How can a small protein grip a helical surface that mixes positive charges with polar and oily patches? Charged groups need partners to repay the loss of water, while hydrocarbon needs a close fit. Here a 94-residue minibinder faces that problem on a FIMAH domain-containing protein from Bacillales. Every structure and outcome below comes from computer prediction, with nothing measured in a laboratory.

Target: MTDLKTLVDDYAERGEIANDRAVHSLQVHLTAVERFEGQALADKVVKHMTSFIQLLDYQKEQGFMSEQAHAALKGEAEALMGQW

Starting binder: LEKEIEKAEKEAKSLGFQLNMDVVEEKGIQPFVLIFLKDKKPGGPVISMQVDIKDDKQAAKVVKAVIKFIKKNKDNTNYTWEDFEKAVRSALNQ

Co-folded model of the target and the binder:
Amino acid sequence: MTDLKTLVDDYAERGEIANDRAVHSLQVHLTAVERFEGQALADKVVKHMTSFIQLLDYQKEQGFMSEQAHAALKGEAEALMGQW
Amino acid sequence: LEKEIEKAEKEAKSLGFQLNMDVVEEKGIQPFVLIFLKDKKPGGPVISMQVDIKDDKQAAKVVKAVIKFIKKNKDNTNYTWEDFEKAVRSALNQ
Repeated sequence: MTDLKTLVDDYAERGEIANDRAVHSLQVHLTAVERFEGQALADKVVKHMTSFIQLLDYQKEQGFMSEQAHAALKGEAEALMGQW
Repeated sequence: LEKEIEKAEKEAKSLGFQLNMDVVEEKGIQPFVLIFLKDKKPGGPVISMQVDIKDDKQAAKVVKAVIKFIKKNKDNTNYTWEDFEKAVRSALNQ
């Protein structure tokens, strides 16, 4: 989880995620998932990572997120879900 | 509260929305409700929001406000993040 949160911040600093609300929405999901990971609640991890991926798709569709940021974040999110 | 959230998520689905919610709690951390709301109609917004709460009573108020908002806007794709925020945060004042 820490790697994914760092990656969001890195793309935000590079200007590849357009605004603070878009970045915050992503980080809130990841914070929630991190807490559910710590509680070993696999169903909640998968539930909210699925929402995170849909949010990534939406932010790309709206032009808030670069293709590169979307591909990297989605790939890492899918890898995390596969571990649960 | 878990049952109330599950009921709200099922009702949202029947109205053409995807709603994912949970209460996020940890000792020493401000608890909040995580809300993800997606209209299944093309062009509808996707809303993601954290709503800080003091207790399960406030969480229940948030859940009720979310469903009320969905029912109000089931035939509308022009609602905004700000509209949703106002609806939900206003519910915490009561």

Each mutant is built from the running best, initially the starting binder, and compared with it.

Q: What happens when the binder's loop takes Ile29 to Leu and Gln30 to Met?

A: The mutant scores level with the running best and is set aside. Ile29 rests against the target's Arg35, which Leu only grazes. Gln30 brushes the same arginine, while Met finds no lasting partner. These contacts appear to matter little.

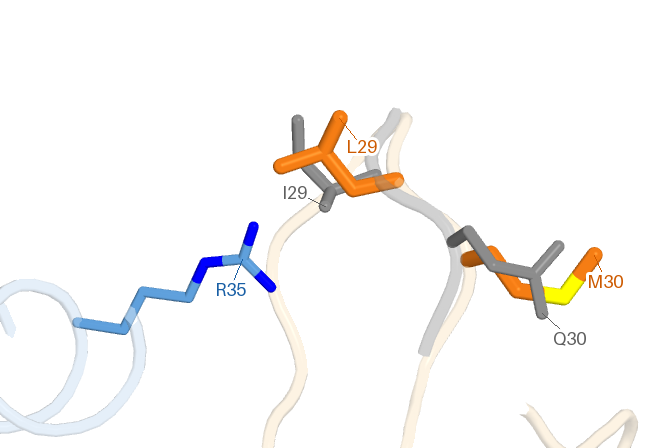
Ile29 to Leu and Gln30 to Met beside the target's Arg35, with old side chains gray, new ones orange and target residues blue. Throughout, dashed lines are the polar contacts of just the one model drawn; a bond that most other predictions lack is treated as absent in the text.

Q: How do Glu9 to Lys and Leu34 to Arg fare?

A: They score far below the running best, with no reliable binding pose predicted. Glu9, in the first helix, had a salt bridge to the target's Lys47. Leu34, in the second strand, lay against the target's Val28, His29 and His48. Charge repulsion or burial of an arginine could each be responsible.

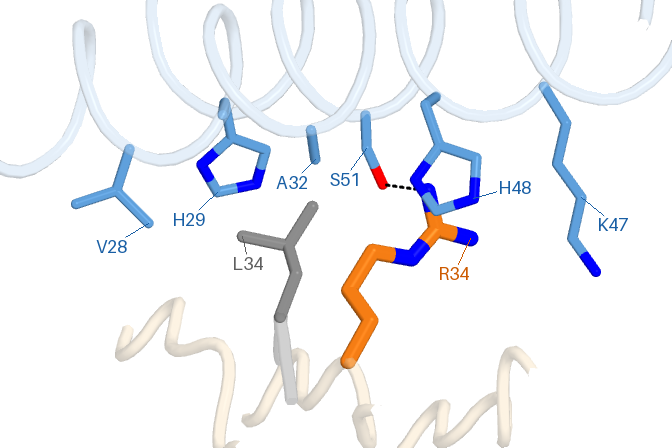
Leu34 to Arg among the target's Val28, His29 and His48.

Q: What about Glu26 to Asp with Ser48 to Gly?

A: This pair scores above the running best and replaces it. In the loop, Asp26 preserves the salt bridge to the target's Arg35. In the third strand, Gly48 gives up serine's hydrogen bond to the target's His29 and its packing on Leu55. Meanwhile, binder Phe32, Phe36 and Trp81 gain contacts with target Ala32, Leu55 and Ser25, respectively. Removing the side chain may let the surfaces settle together, though neither mutation is tested alone.

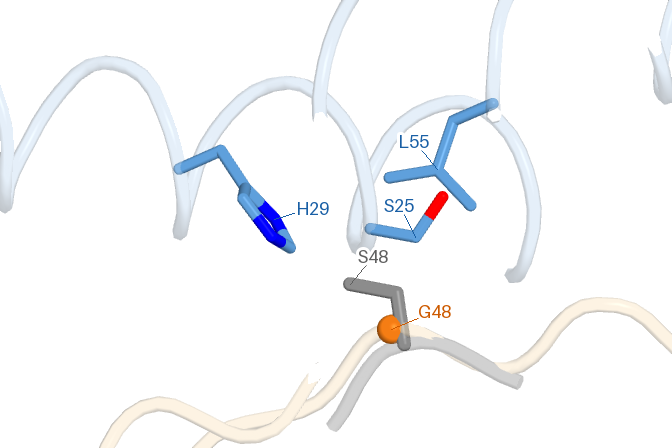
Ser48 to Gly near the target's Ser25, His29 and Leu55.

Q: What follows from Asp22 to Trp and Val46 to Met?

A: The mutant falls far below the running best and has no dependable pose. Asp22, in the first strand, formed salt bridges with the target's Lys44 and Lys47 and a hydrogen bond with its His48. Bulky, neutral tryptophan cannot reproduce that network, a likely cause. However, the third strand's Val46, which sat against target Leu55 and Tyr58, changes too.

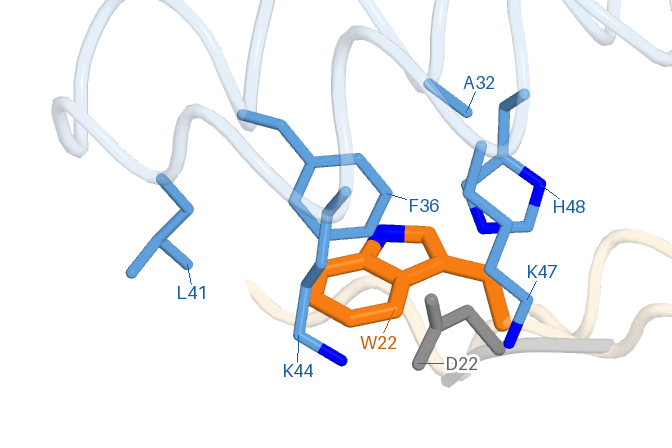
Asp22 to Trp, overlaid on the earlier pose, near the target's Lys44, Lys47 and His48.

Q: Where do Ile29 to Tyr and Gln50 to Lys leave the design?

A: It scores about the same, so neither is kept. Tyr29 still leans on the target's Arg35, although binder Asp26 loses its salt bridge there. In the third strand, Lys50 meets target Val28 as glutamine did, plausibly through its hydrocarbon stem.

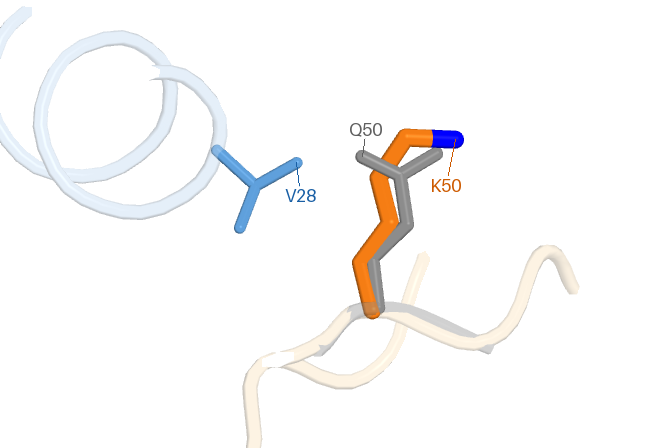
Gln50 to Lys beside the target's Val28.

Q: What is the effect of Phe36 to Val and Lys38 to Arg, both in the binder's second strand?

A: The result scores below the running best. Phenylalanine covered the target's Ser51, Gln54 and Leu55, whereas valine touches its His29. Position 38 trades a faint contact with target Gln54 for packing on Tyr58. Binder Asp22 also loses its salt bridge to target Lys47, which may outweigh the new contacts.

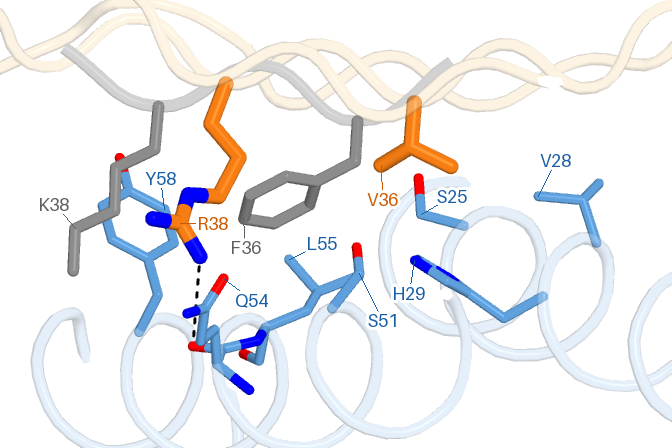
Phe36 to Val and Lys38 to Arg near the target's His29, Gln54, Leu55 and Tyr58.

Q: How does Gln50 to Ile with Glu82 to Lys compare?

A: It scores on a par with the running best, which stays. Ile50 maintains the contact with target Val28. In the third helix, Lys82 abandons glutamate's salt bridge to target Arg21, suggesting that this charge pair is dispensable.

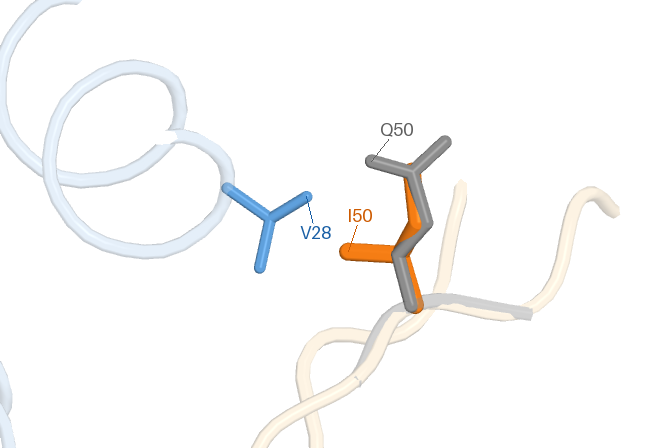
Gln50 to Ile beside the target's Val28.

Q: And the binder's Phe36 to Gly with Gln50 to Lys?

A: The mutant scores above the running best and takes its place. Gly36 only skims the target's His29 and Ser51, and Lys50 remains against its Val28. Binder Asn20 gains a hydrogen bond to the backbone of target Lys47, while binder Leu34 and Lys38 gain packing on target Ala32 and Gln54. Losing the ring may help neighbours seat themselves. Still, valine here, paired with Arg38, brought no benefit, and a contribution from Lys50 cannot be excluded.

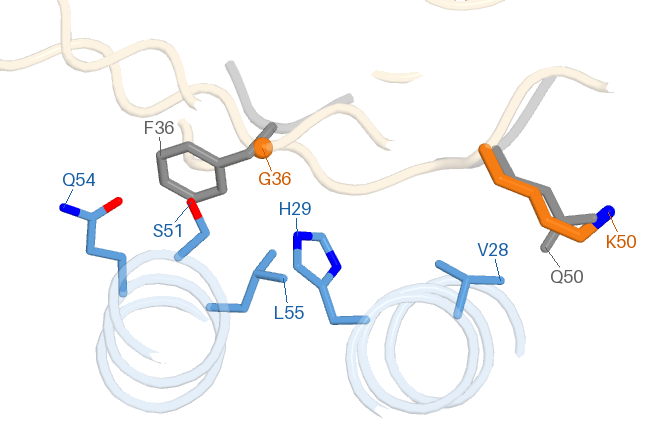
Phe36 to Gly and Gln50 to Lys near the target's Val28, His29 and Ser51.

Q: What comes of Gln18 to Arg and Asp26 to Asn?

A: Together they score below the running best. Position 18, in the first strand, has only glancing contact with target Gln54 before and after. Neutral Asn26 still touches target Arg35 but cannot form the salt bridge. That may cost something, although the Tyr29 mutant lost the same bridge without penalty, so Arg18 may share the blame.

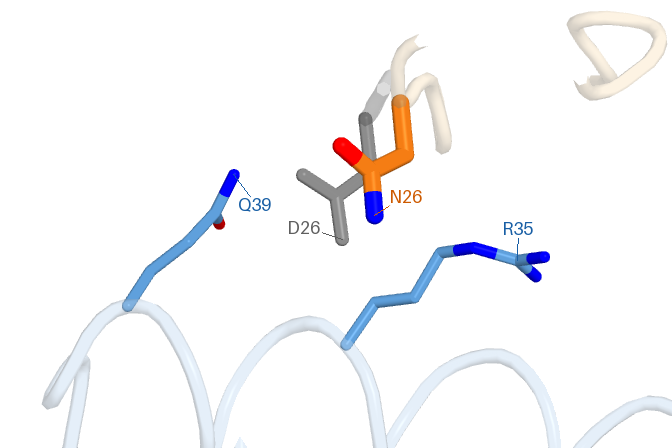
Asp26 to Asn beside the target's Arg35 and Gln39.

Q: How do Asn20 to Asp and Trp81 to Gln perform?

A: They score even with the running best and are not retained. In the first strand, Asp20 loses asparagine's hydrogen bonds to target Ser51 and the Lys47 backbone. In the third helix, Gln81 stays against target Arg21 and replaces packing on Ser25 with a hydrogen bond. The binder's Gly48 backbone also bonds to that serine, so gains and losses may cancel.

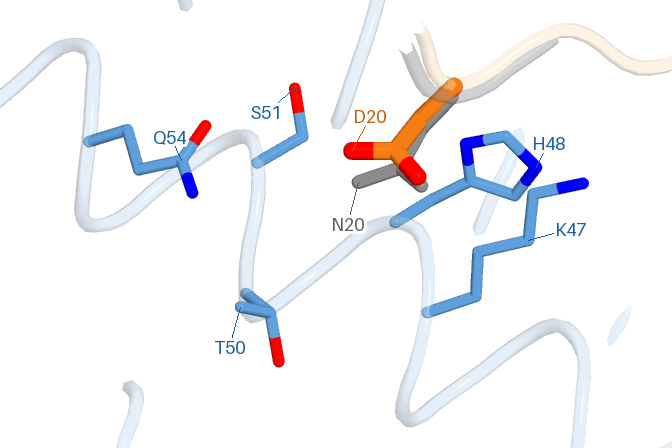
Asn20 to Asp near the target's Lys47 and Ser51.

Q: What results from Gln18 to Phe and Lys50 to Gln?

A: This mutant ends up below the running best. Phe18 hardly reaches target Gln54, just like its predecessor, and Gln50 still meets target Val28. The contacts do not explain the decline.

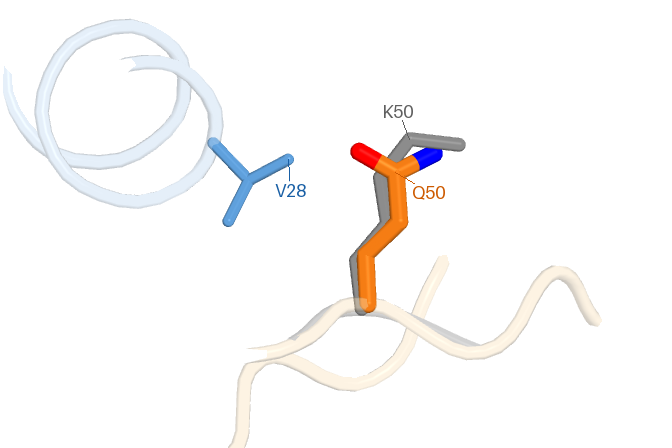
Lys50 to Gln beside the target's Val28.

Q: What does Trp81 to His do alone?

A: It scores above the running best and is carried forward. The smaller ring keeps its contact with target Arg21 but withdraws from Ser25, which now hydrogen bonds to the binder's Gly48 backbone. Less bulk probably lets that strand approach. The Gln81 mutant made the same bond without improving, perhaps because Asp20 offset it.

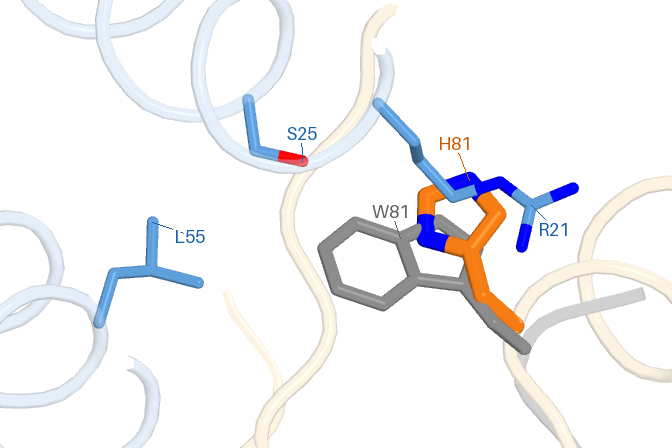
Trp81 to His near the target's Arg21 and Ser25.

Q: What about Gly36 to Pro?

A: It scores far below the running best, and no trustworthy pose emerges. Glycine made only light contact with the target's His29 and Ser51. Proline restricts the backbone and lacks an amide hydrogen, so it probably disrupts the second strand.

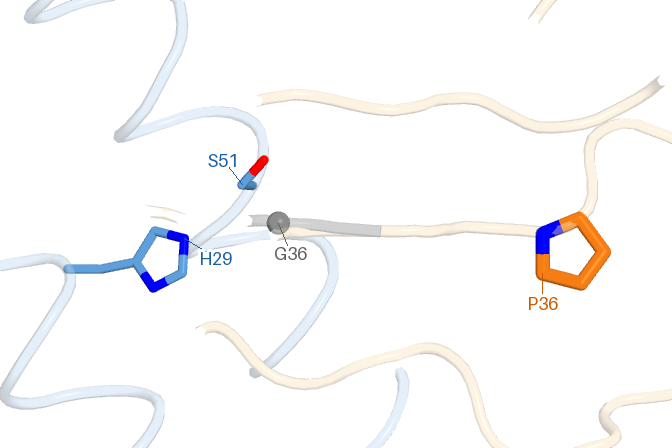
Gly36 to Pro, overlaid on the earlier pose, near the target's His29 and Ser51.

Q: How does the design respond to Glu9 to Asp and Met49 to Pro?

A: It drops far below the running best. The shorter Asp9 loses the salt bridge to target Lys47. Met49 only brushed target Val28 and His29, and proline makes no stable contact. Neighbouring binder Gly48 loses its bond to target Ser25, so distortion of the third strand is another plausible cause.

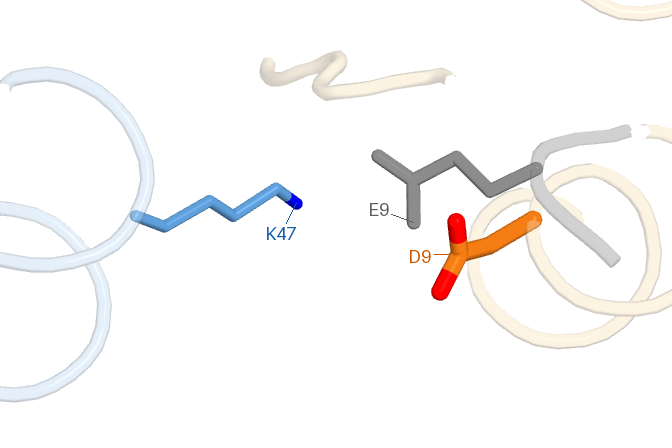
Glu9 to Asp beside the target's Lys47.

Q: What follows from the loop mutations Asp26 to Glu and Pro45 to Asn?

A: The mutant scores much like the running best, which stands. Either acid pairs with target Arg35, hinting that Gly48 mattered more than Asp26 in their joint gain. Asn45 turns a slight contact with target Tyr58 into a hydrogen bond, without evident benefit.

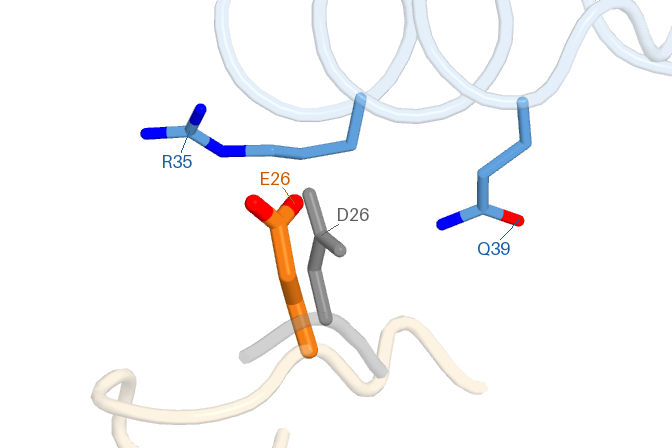
Asp26 to Glu beside the target's Arg35 and Gln39.

Q: Where does Glu9 to Asp with Met21 to Arg land?

A: It scores far below the running best, without a credible pose. Both original residues held target Lys47, Glu9 by a salt bridge and the first strand's Met21 by a backbone hydrogen bond. Aspartate may be too short, and arginine adds positive charge near lysines. Each mutant altering Glu9 fares badly, but each carries a second suspect.

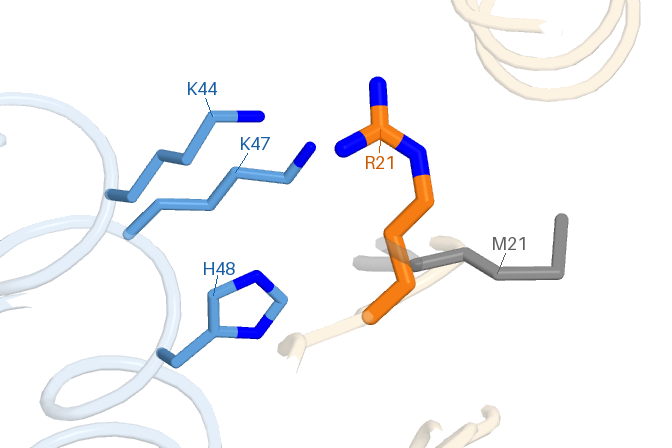
Met21 to Arg, overlaid on the earlier pose, near the target's Lys44, Lys47 and His48.

Q: What happens with Val24 to Glu and Ile29 to Val?

A: The pair scores far below the running best. Val24, in the first strand, nestled against the target's Ala32, Arg35 and Phe36. Glutamate swaps that packing for a salt bridge to target Arg35 and a hydrogen bond to Gln39, while Val29 keeps touching the arginine. Since position 29 tolerates other replacements, charge on this oily patch is the likelier cause.

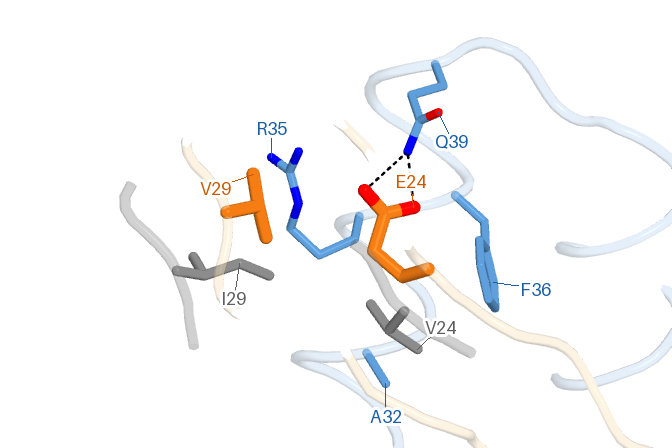
Val24 to Glu and Ile29 to Val near the target's Ala32, Arg35, Phe36 and Gln39.

The best design overall carries Glu26 to Asp, Phe36 to Gly, Ser48 to Gly, Gln50 to Lys and Trp81 to His. It scores far above the start, with a confidently predicted interface.

Final binder: LEKEIEKAEKEAKSLGFQLNMDVVEDKGIQPFVLIGLKDKKPGGPVIGMKVDIKDDKQAAKVVKAVIKFIKKNKDNTNYTHEDFEKAVRSALNQ

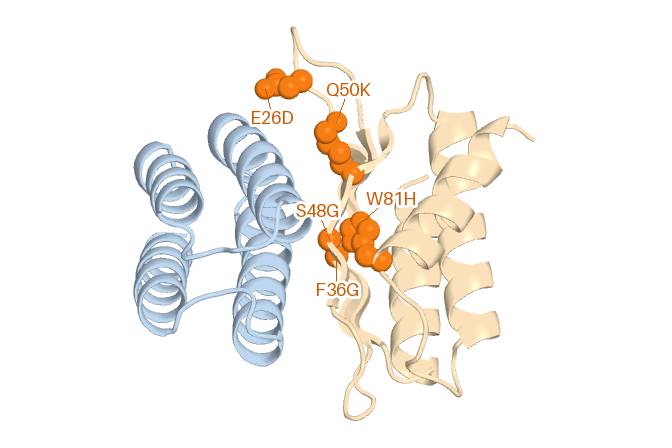
The final complex, with the target pale blue, the binder pale orange and side chains that differ from the start as orange spheres.

The predictions favor binder acids facing the target's positive charges: Glu9 and Asp22 at its lysines, and either Asp or Glu at 26 beside its Arg35. They favor hydrophobic side chains at binder positions 24, 34 and 46, covering the target's Ala32 and Phe36, its Val28, and its Leu55 and Tyr58, respectively. Most of this evidence comes from paired mutations.

Glycine at binder positions 36 and 48 and histidine at 81 appear to leave room for close packing and backbone hydrogen bonds, while positions 29 and 50 seem more permissive. The predictions disfavor proline within the strands, charge at 24 or 34, and bulk or positive charge facing the target's lysines.